# Mutating a minibinder against a HigA family antidote protein

Target sequence: MITMHPGEYLQVSYMEPHGLTQKDLAASLGVSTAAVSRLLAGKSDLSPEMAVRLQLVFGRSAESWMSMQTSHSLALAKAALDPASVRPIFLGEKDAA

Starting binder sequence: SKQEKEDARQRKILLKAIKVNNKLLEMIQAGAKKKDAQKTLKKLEKLVSQLDTPAGYLTDEMREKVAKIN

Backbone model:
């Protein structure tokens, strides 16, 4: 199972093709270079505030950025979880106990 | 591990889809013709369909943006 953290998406889609530096990105987003560095390294989850900033800078909706983050986080969680460690509950049906 | 080899194949497809997605957004921002944007969107959707993990974040907004081109 493979996904991409929004930070890697930023590197592949915007920084590398256009020669943008972390300093350029931080200035455009109005955040510290430390915040950009953590995002690009995949060391922090994308916040809703950052998603809105990215929408304003790049035109891709904040919802799309959050969806990318959610997909990444879910893929990691699914890969780490043993399905046998949990049991389903069938709330629409009663047992004959 | 064998899972790492399968992930590498999927990652190659994902990276290609991301490049096409980026190109499509650039085309739309530059005022591309609807027909050209639709062709690129079709290529993007074909790549995304090959991914094991849902990647609606690459297609859903682009579909809306392309539909809005005059």

The target is an addiction module antidote protein of the HigA family, from Burkholderiales, and the binder is a helical miniprotein of 70 residues. Every structure and every effect on binding described here comes from computation, not measurement.

The site takes in the target's N-terminal loop (Met1, Ile2, Met4), the helix that follows (Glu8, Tyr9, Val12, Ser13, Tyr14), and a later stretch running from helical Phe58 through a loop (Gly59, Arg60, Ser61) into another helix (Ser64, Ser67, Met68, Ser71). The binder faces it with helices 1 and 3 and a loop. Mutated residues are always the binder's.

## Asn22Asp

Asn22, in helix 1, rests against target Ser13 and hydrogen-bonds to its backbone. What happens when it becomes a negatively charged aspartate?

The variant ranks about the same as the start and is not kept. Asp22 hydrogen-bonds to target Tyr9 and Ser13 and forms a salt bridge with target Arg60. The contacts do not explain why this brings no gain.

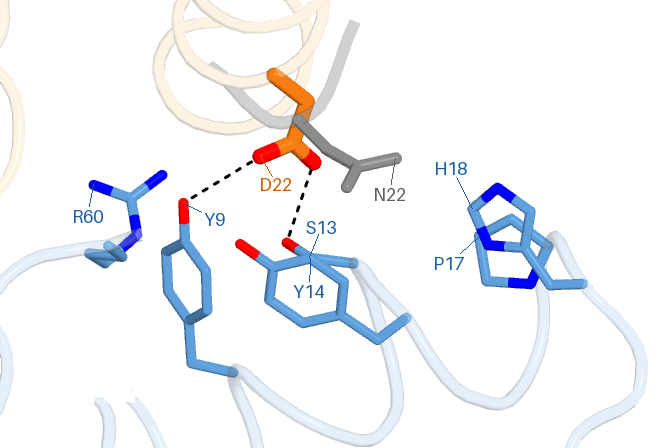
Asn22Asp, with the old side chain in gray, the new one in orange, and target residues including Tyr9, Ser13 and Arg60 in blue. In every panel, a dashed line is a polar contact in that particular model; the text counts only contacts that most of the models share.

## Ile18Tyr + Tyr57Phe + Glu61Lys

Ile18 in helix 1 lies against target Met4 and Tyr9. In helix 3, Tyr57 covers target Ser67, Met68 and Ser71, and Glu61 hydrogen-bonds to target Ser61. How does the design fare with all three changed?

It ranks lower than the start, and the binder cannot be placed reliably. Crowding at position 18 or the reversed charge at 61 could be responsible, but neither is tested alone.

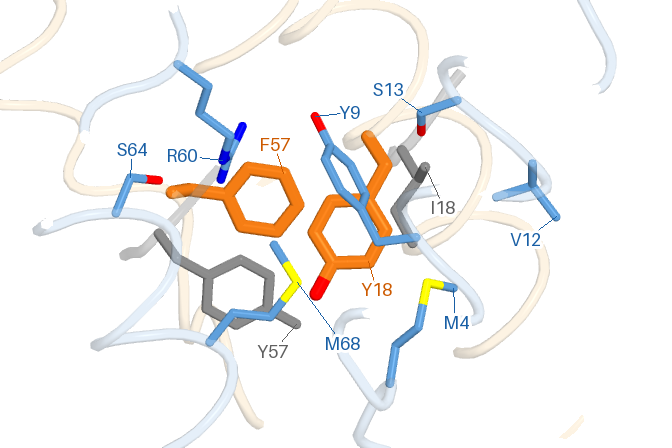
Ile18Tyr and Tyr57Phe near target Met4, Tyr9, Arg60 and Met68.

## Ile18Leu

Does leucine, an isomer of isoleucine, make a difference where Ile18 meets target Met4 and Tyr9?

The ranking is essentially unchanged, and the start remains the best design so far. The position may tolerate either aliphatic shape, though the model is too uncertain to show what leucine touches.

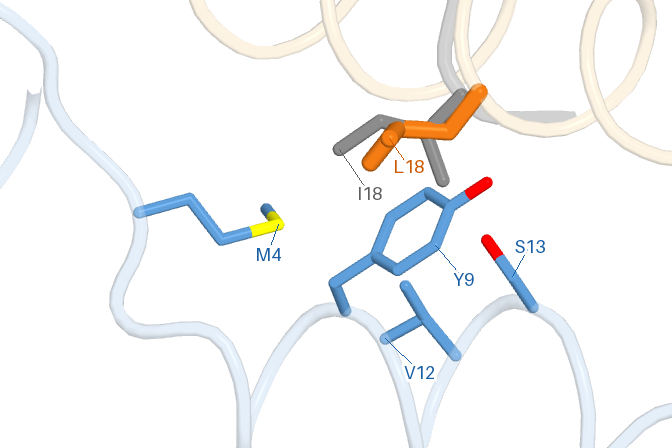
Ile18Leu beside target Met4, Tyr9, Val12 and Ser13.

## Arg11Asn + Asn22Met + Glu61Asn

Arg11 in helix 1 forms a salt bridge with target Glu8, while binder Asn22 and Glu61 hydrogen-bond to target Ser13 and Ser61, respectively. What follows from removing both charges and making position 22 nonpolar?

This variant ranks lower and has no dependable placement on the target. Asparagine cannot form a salt bridge and methionine is a poor hydrogen-bonding partner, so lost polar pairing is a plausible cause.

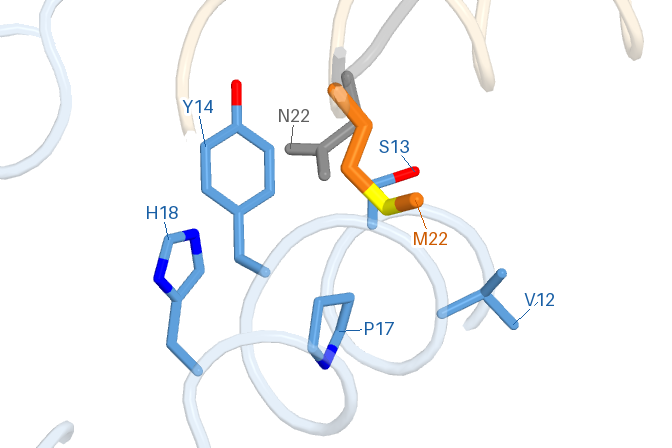
Asn22Met near target Val12, Ser13 and Tyr14.

## Leu14Val

Leu14, in helix 1, sits against target Met4. How does the shorter valine compare?

Valine ranks lower. Its contacts are uncertain, but it has less reach than leucine and is less comfortable in a helix, and either could matter here.

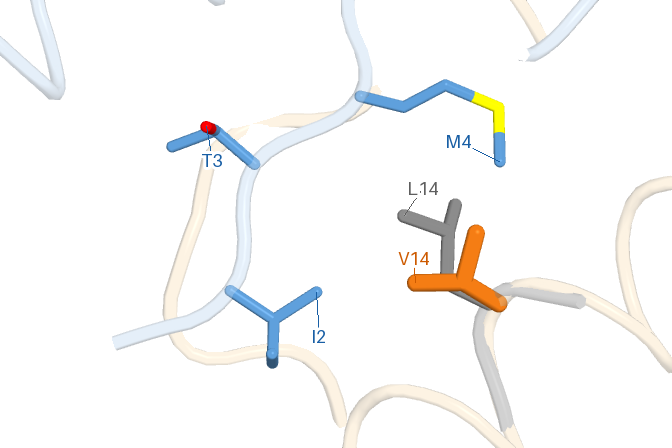
Leu14Val beside target Ile2, Thr3 and Met4.

## Gln3Glu + Asp7Glu + Tyr57Ala

Early in helix 1, Gln3 grazes target Met1, and Asp7 grazes target Met1 and Ile2. Binder Tyr57 lies across target Ser67, Met68 and Ser71. What if the first two become glutamate and the third alanine?

The result ranks lower than the start, with no clear binding arrangement. Losing the aromatic ring is the likeliest cost, since alanine covers far less surface, although the glutamates may contribute.

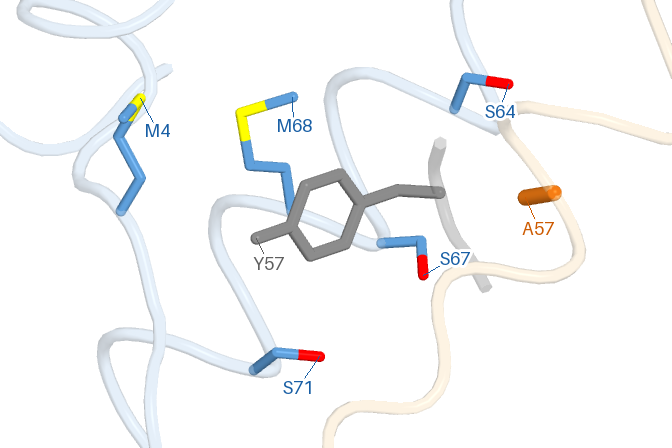
Tyr57Ala near target Ser67, Met68 and Ser71.

## Gln29Glu

Gln29, late in helix 1, hydrogen-bonds to the backbone of target Phe58. Does exchanging its amide for an acid matter?

The variant comes out roughly level with the start and is set aside. Its position on the target is unresolved, but the result suggests that the glutamine contributes little at this stage.

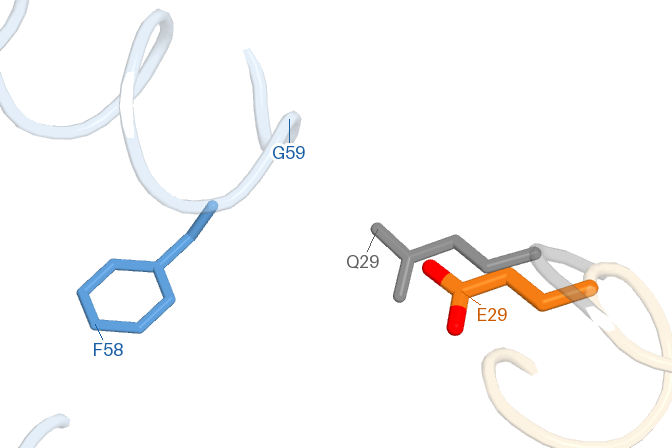
Gln29Glu beside target Phe58 and Gly59.

## Gly56Asp + Tyr57Trp + Lys65Arg

In helix 3, Gly56 and Lys65 make no lasting contact with the target, while Tyr57 touches target Ser67, Met68 and Ser71. Where do aspartate, tryptophan and arginine leave the design?

It ranks higher and becomes the best design so far. Trp57 lies against target Tyr9, Ser67 and Met68, and Arg65 hydrogen-bonds to the backbone of target Gly59. Binder Asn22 gains a hydrogen bond to target Ser13, while Asp56 has no regular partner. The larger ring may help by spanning two target helices, but the credit cannot be divided among the mutations.

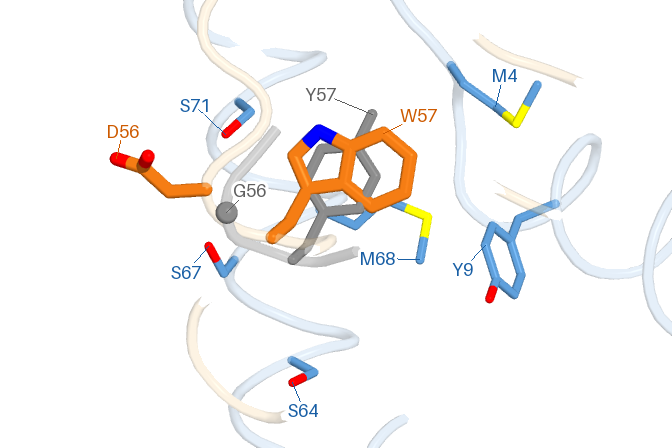
Tyr57Trp and Gly56Asp with target Tyr9, Ser67 and Met68.

## Arg65Met

The new Arg65 reaches the backbone of target Gly59. What does a long but uncharged methionine do in its place?

The design ranks lower, so arginine stays. Met65 finds no lasting contact, although binder Leu14 now touches target Ile2. This single mutation suggests that the hydrogen bond from arginine is useful.

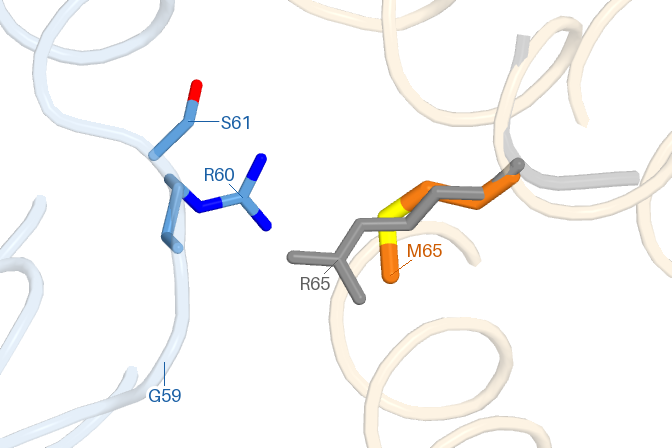
Arg65Met near target Gly59, Arg60 and Ser61.

## Leu25Val + Glu61Asp + Arg65Gln

Leu25 in helix 1 leans on target Arg60. Binder Glu61 touches that same arginine and hydrogen-bonds to target Ser61 and Ser64, and Arg65 bonds to target Gly59. What is the effect of shortening all three?

The shortened variant ranks lower. Val25 loses steady contact, Asp61 and Gln65 only brush their target partners, and binder Asn22 loses its hydrogen bond to target Arg60. Reach appears to matter along this target loop.

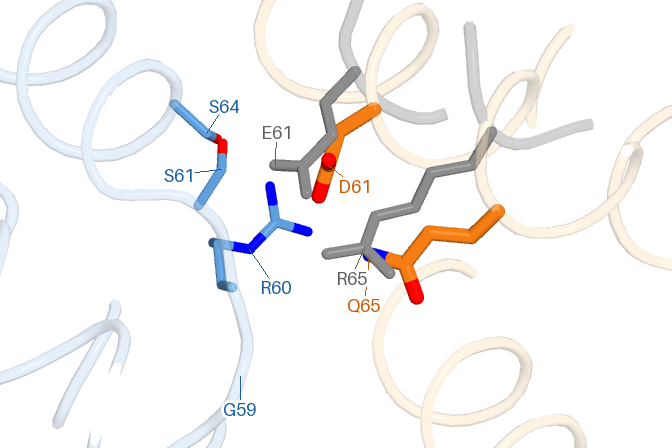
Glu61Asp and Arg65Gln with target Gly59, Arg60, Ser61 and Ser64.

## Asn22Asp with the altered helix 3

In the best design so far, Asn22 hydrogen-bonds to target Tyr9, Ser13 and Arg60. How does aspartate fare in this setting?

It ranks far higher and is carried forward. Asp22 keeps the bonds to target Tyr9 and Ser13, presses against that tyrosine and forms a salt bridge with target Arg60. Binder Leu14, Leu51 and Trp57 gain contact with target Ile2 as binder Gln10 loses it. Leu14 also leaves target Met4, and binder Asn21 releases target Tyr9.

Charge pairing probably helps, but the same salt bridge brings no gain in the starting design, so its value seems to depend on the surrounding interface.

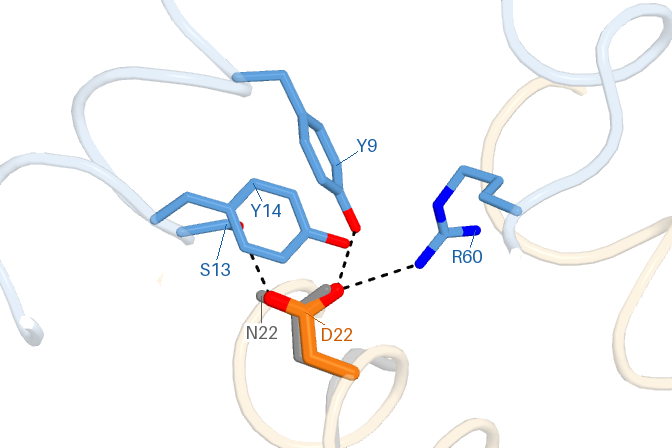
Asn22Asp among target Tyr9, Ser13, Tyr14 and Arg60.

## Pro54Ala

Pro54, in the loop before helix 3, makes only glancing contact with target Ile2. What comes of alanine here?

Alanine ranks lower and has no steady contact. Binder Thr53 and Trp57 lose their hydrogen bonds to the backbone of target Ile2, and binder Leu51 loses contact too. In exchange, Gln10 and Thr53 settle against that isoleucine and Asn21 regains target Tyr9. Proline's rigidity may hold the loop in a useful shape.

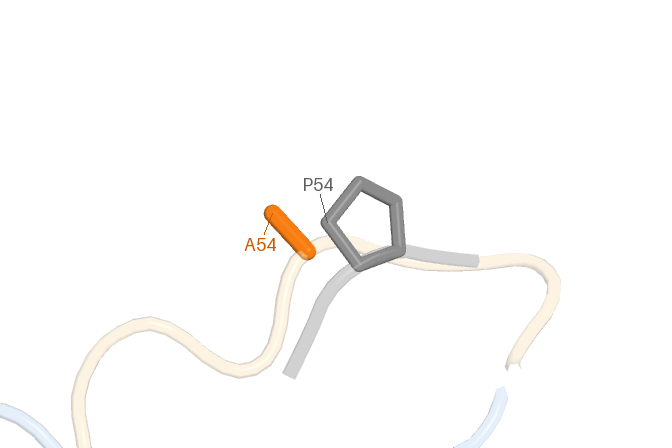
Pro54Ala, with no target residue close enough to be drawn.

## Leu14Tyr + Leu25Phe + Met62Gln

Leu14 now touches target Ile2. Binder Leu25 rests on target Arg60, which Met62 in helix 3 just skims. What do two aromatic rings and a glutamine bring?

They leave the design ranking far lower, without a trustworthy model of the complex. The rings may be too bulky for the leucine sites, though the change at 62 could also contribute.

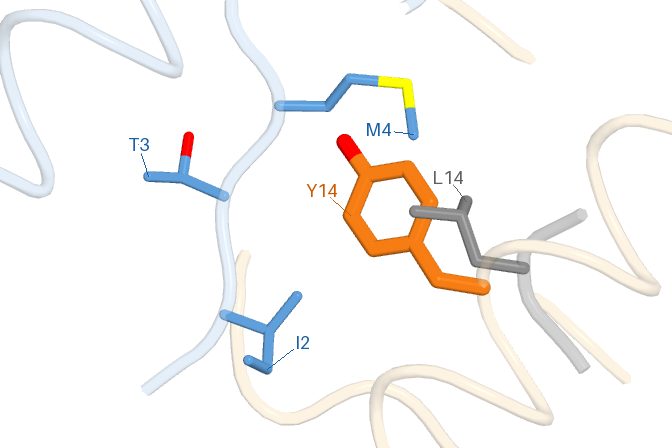
Leu14Tyr beside target Ile2, Thr3 and Met4.

## Asn21Ser

Asn21, in helix 1, hydrogen-bonds to target Arg60. How does the smaller serine compare?

Serine ranks higher and joins the best design so far. It keeps the bond to target Arg60. Binder Leu14 returns from target Ile2 to target Met4, and binder Asp7 meets Ile2 as binder Leu51 and Trp57 let go of it. A smaller polar group may let the helix settle better, but these exchanges give no clear explanation.

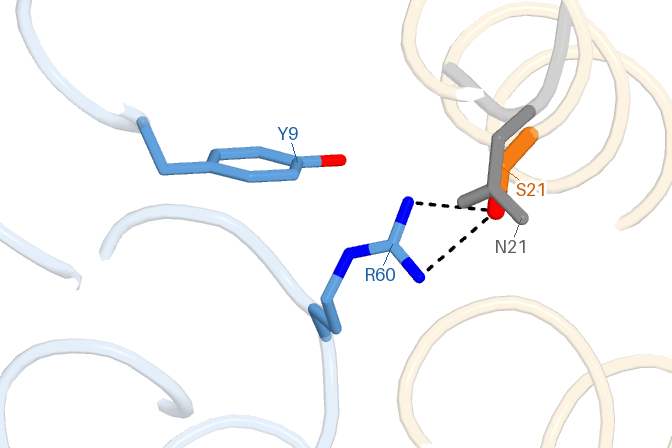
Asn21Ser near target Tyr9 and Arg60.

## Gln29Arg + Lys39Glu + Thr53Ile

Gln29 now only brushes target Phe58 and Gly59, and loop residue Thr53 does the same with target Met1 and Ile2. Lys39, in helix 2, has no steady target contact. What happens when all three are replaced?

The variant ranks higher, and all three mutations are kept. Arg29 hydrogen-bonds to the backbone of target Phe58, and Ile53 nestles against target Ile2. Binder Asp7 now touches target Met1 and bonds to its backbone, while Glu39 stays out of contact. A longer hydrogen-bond donor and an added nonpolar contact could both help, but neither is isolated.

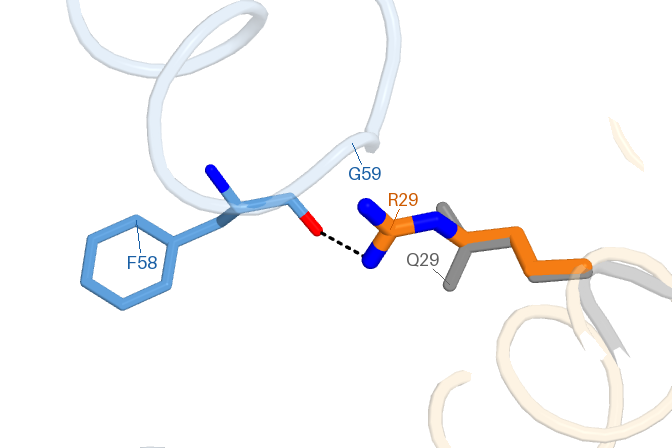
Gln29Arg beside target Phe58 and Gly59.

## Leu14Glu

Leu14 lies against target Met4. What does a negative charge do there?

With glutamate, the design ranks far lower. Glu14 touches target Met1 and Met4 and hydrogen-bonds to the latter's backbone, and binder Ile53 also reaches Met1. However, binder Asp7 loses its hold on target Met1 and Ile2. Placing a charge among nonpolar side chains probably costs more than the new bond returns.

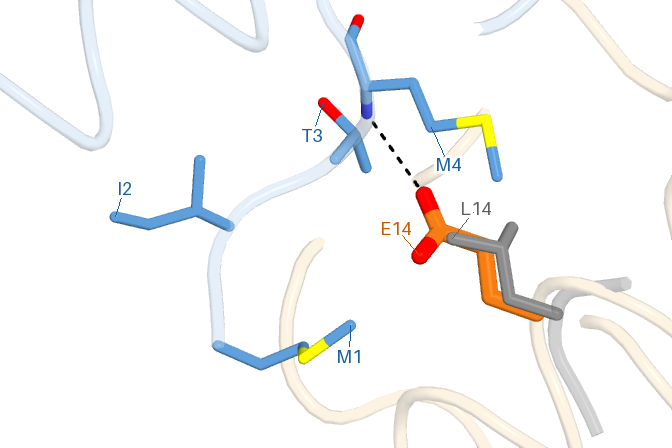
Leu14Glu with target Met1, Ile2, Thr3 and Met4.

## Arg11Tyr + Asp22Asn + Ile53Thr

Arg11 and Asp22 form salt bridges with target Glu8 and Arg60, respectively, and Ile53 contacts target Ile2. What if tyrosine takes position 11 and the other two revert?

This combination ranks lower. Tyr11 touches target Met4 and hydrogen-bonds to target Glu8, Asn22 bonds to target Tyr9, Ser13 and Arg60, and Thr53 bonds to the backbone of target Ile2. Both salt bridges are gone, and neutral hydrogen bonds may not make up for them.

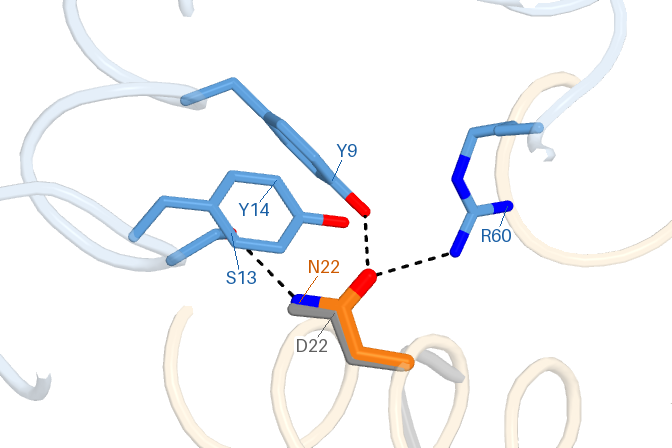
Asp22Asn among target Tyr9, Ser13, Tyr14 and Arg60.

## Leu25Ile

Leu25 rests on target Arg60. Does moving its branch point closer to the backbone change anything?

The isoleucine variant ranks lower. Ile25 touches target Gly59 and Arg60, and binder Asp22, Arg29 and Trp57 add contacts with target Tyr14, Phe58 and Arg60, respectively. These gains do not explain the outcome; isoleucine may simply suit the helix less well.

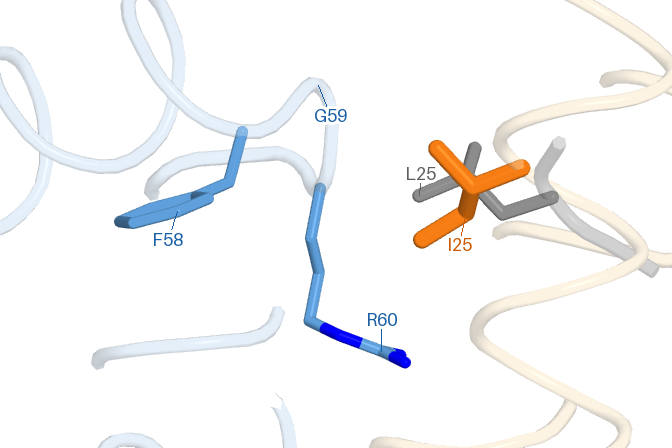
Leu25Ile near target Phe58, Gly59 and Arg60.

## Asp22Met + Leu25Trp + Arg29Val

Asp22 bonds with target Tyr9, Ser13 and Arg60, Leu25 leans on that arginine, and Arg29 bonds to the backbone of target Phe58. How does a hydrophobic trio fare?

It ranks far lower. Met22 touches target Ser13 and Tyr14, and Trp25 covers target Gly59 and Arg60, but the salt bridge disappears and Val29 has no steady partner. Binder Ser21 and Glu61 also lose hydrogen bonds to target Arg60 and Ser64, respectively. Nonpolar contact seems unable to replace this polar network.

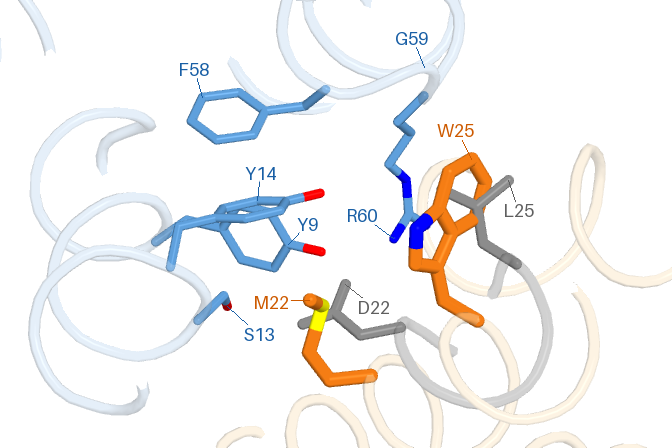
Asp22Met and Leu25Trp with target Ser13, Tyr14, Gly59 and Arg60.

## The final design

The best design overall carries Asn21Ser + Asn22Asp + Gln29Arg + Lys39Glu + Thr53Ile + Gly56Asp + Tyr57Trp + Lys65Arg. It ranks far higher than the start, and its interface is predicted with confidence.

Final sequence: SKQEKEDARQRKILLKAIKVSDKLLEMIRAGAKKKDAQETLKKLEKLVSQLDIPADWLTDEMRERVAKIN

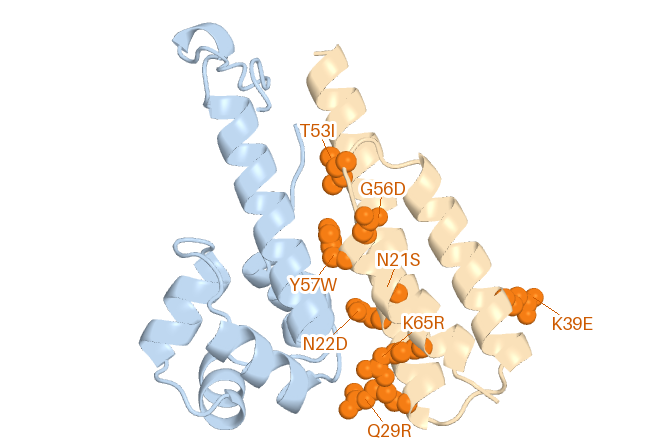
The final complex, with the target in pale blue, the binder in pale orange, and side chains that differ from the start as orange spheres.

## What this target wants from a binder

The predictions favor a polar network around target Arg60. Aspartate at binder position 22 pairs with its charge, serine at 21 hydrogen-bonds to it, and leucine at 25 lies alongside. The aspartate pays off only after helix 3 has changed. Long, charged side chains supply the surrounding bonds: binder Arg29 and Arg65 to the backbone of target Phe58 and Gly59, binder Glu61 to target Ser61 and Ser64, and binder Arg11 to target Glu8.

Over target Ile2, Met4, Tyr9, Val12 and Met68, the predictions favor nonpolar cover from binder Leu14, Leu15, Ile18, Ile53 and Trp57, with Pro54 retained in the loop. Support for Arg11, Arg29, Ile53, Trp57 and Glu61 comes from combined mutations, and Leu15 is never varied.

The predictions count against a charged or shorter side chain at binder position 14, isoleucine at 25, alanine at 54 and methionine at 65. They also disfavor combinations that put aromatic bulk at 14, 18 or 25, or that strip away the polar contacts around target Arg60. Added contacts alone do not ensure stronger predicted binding.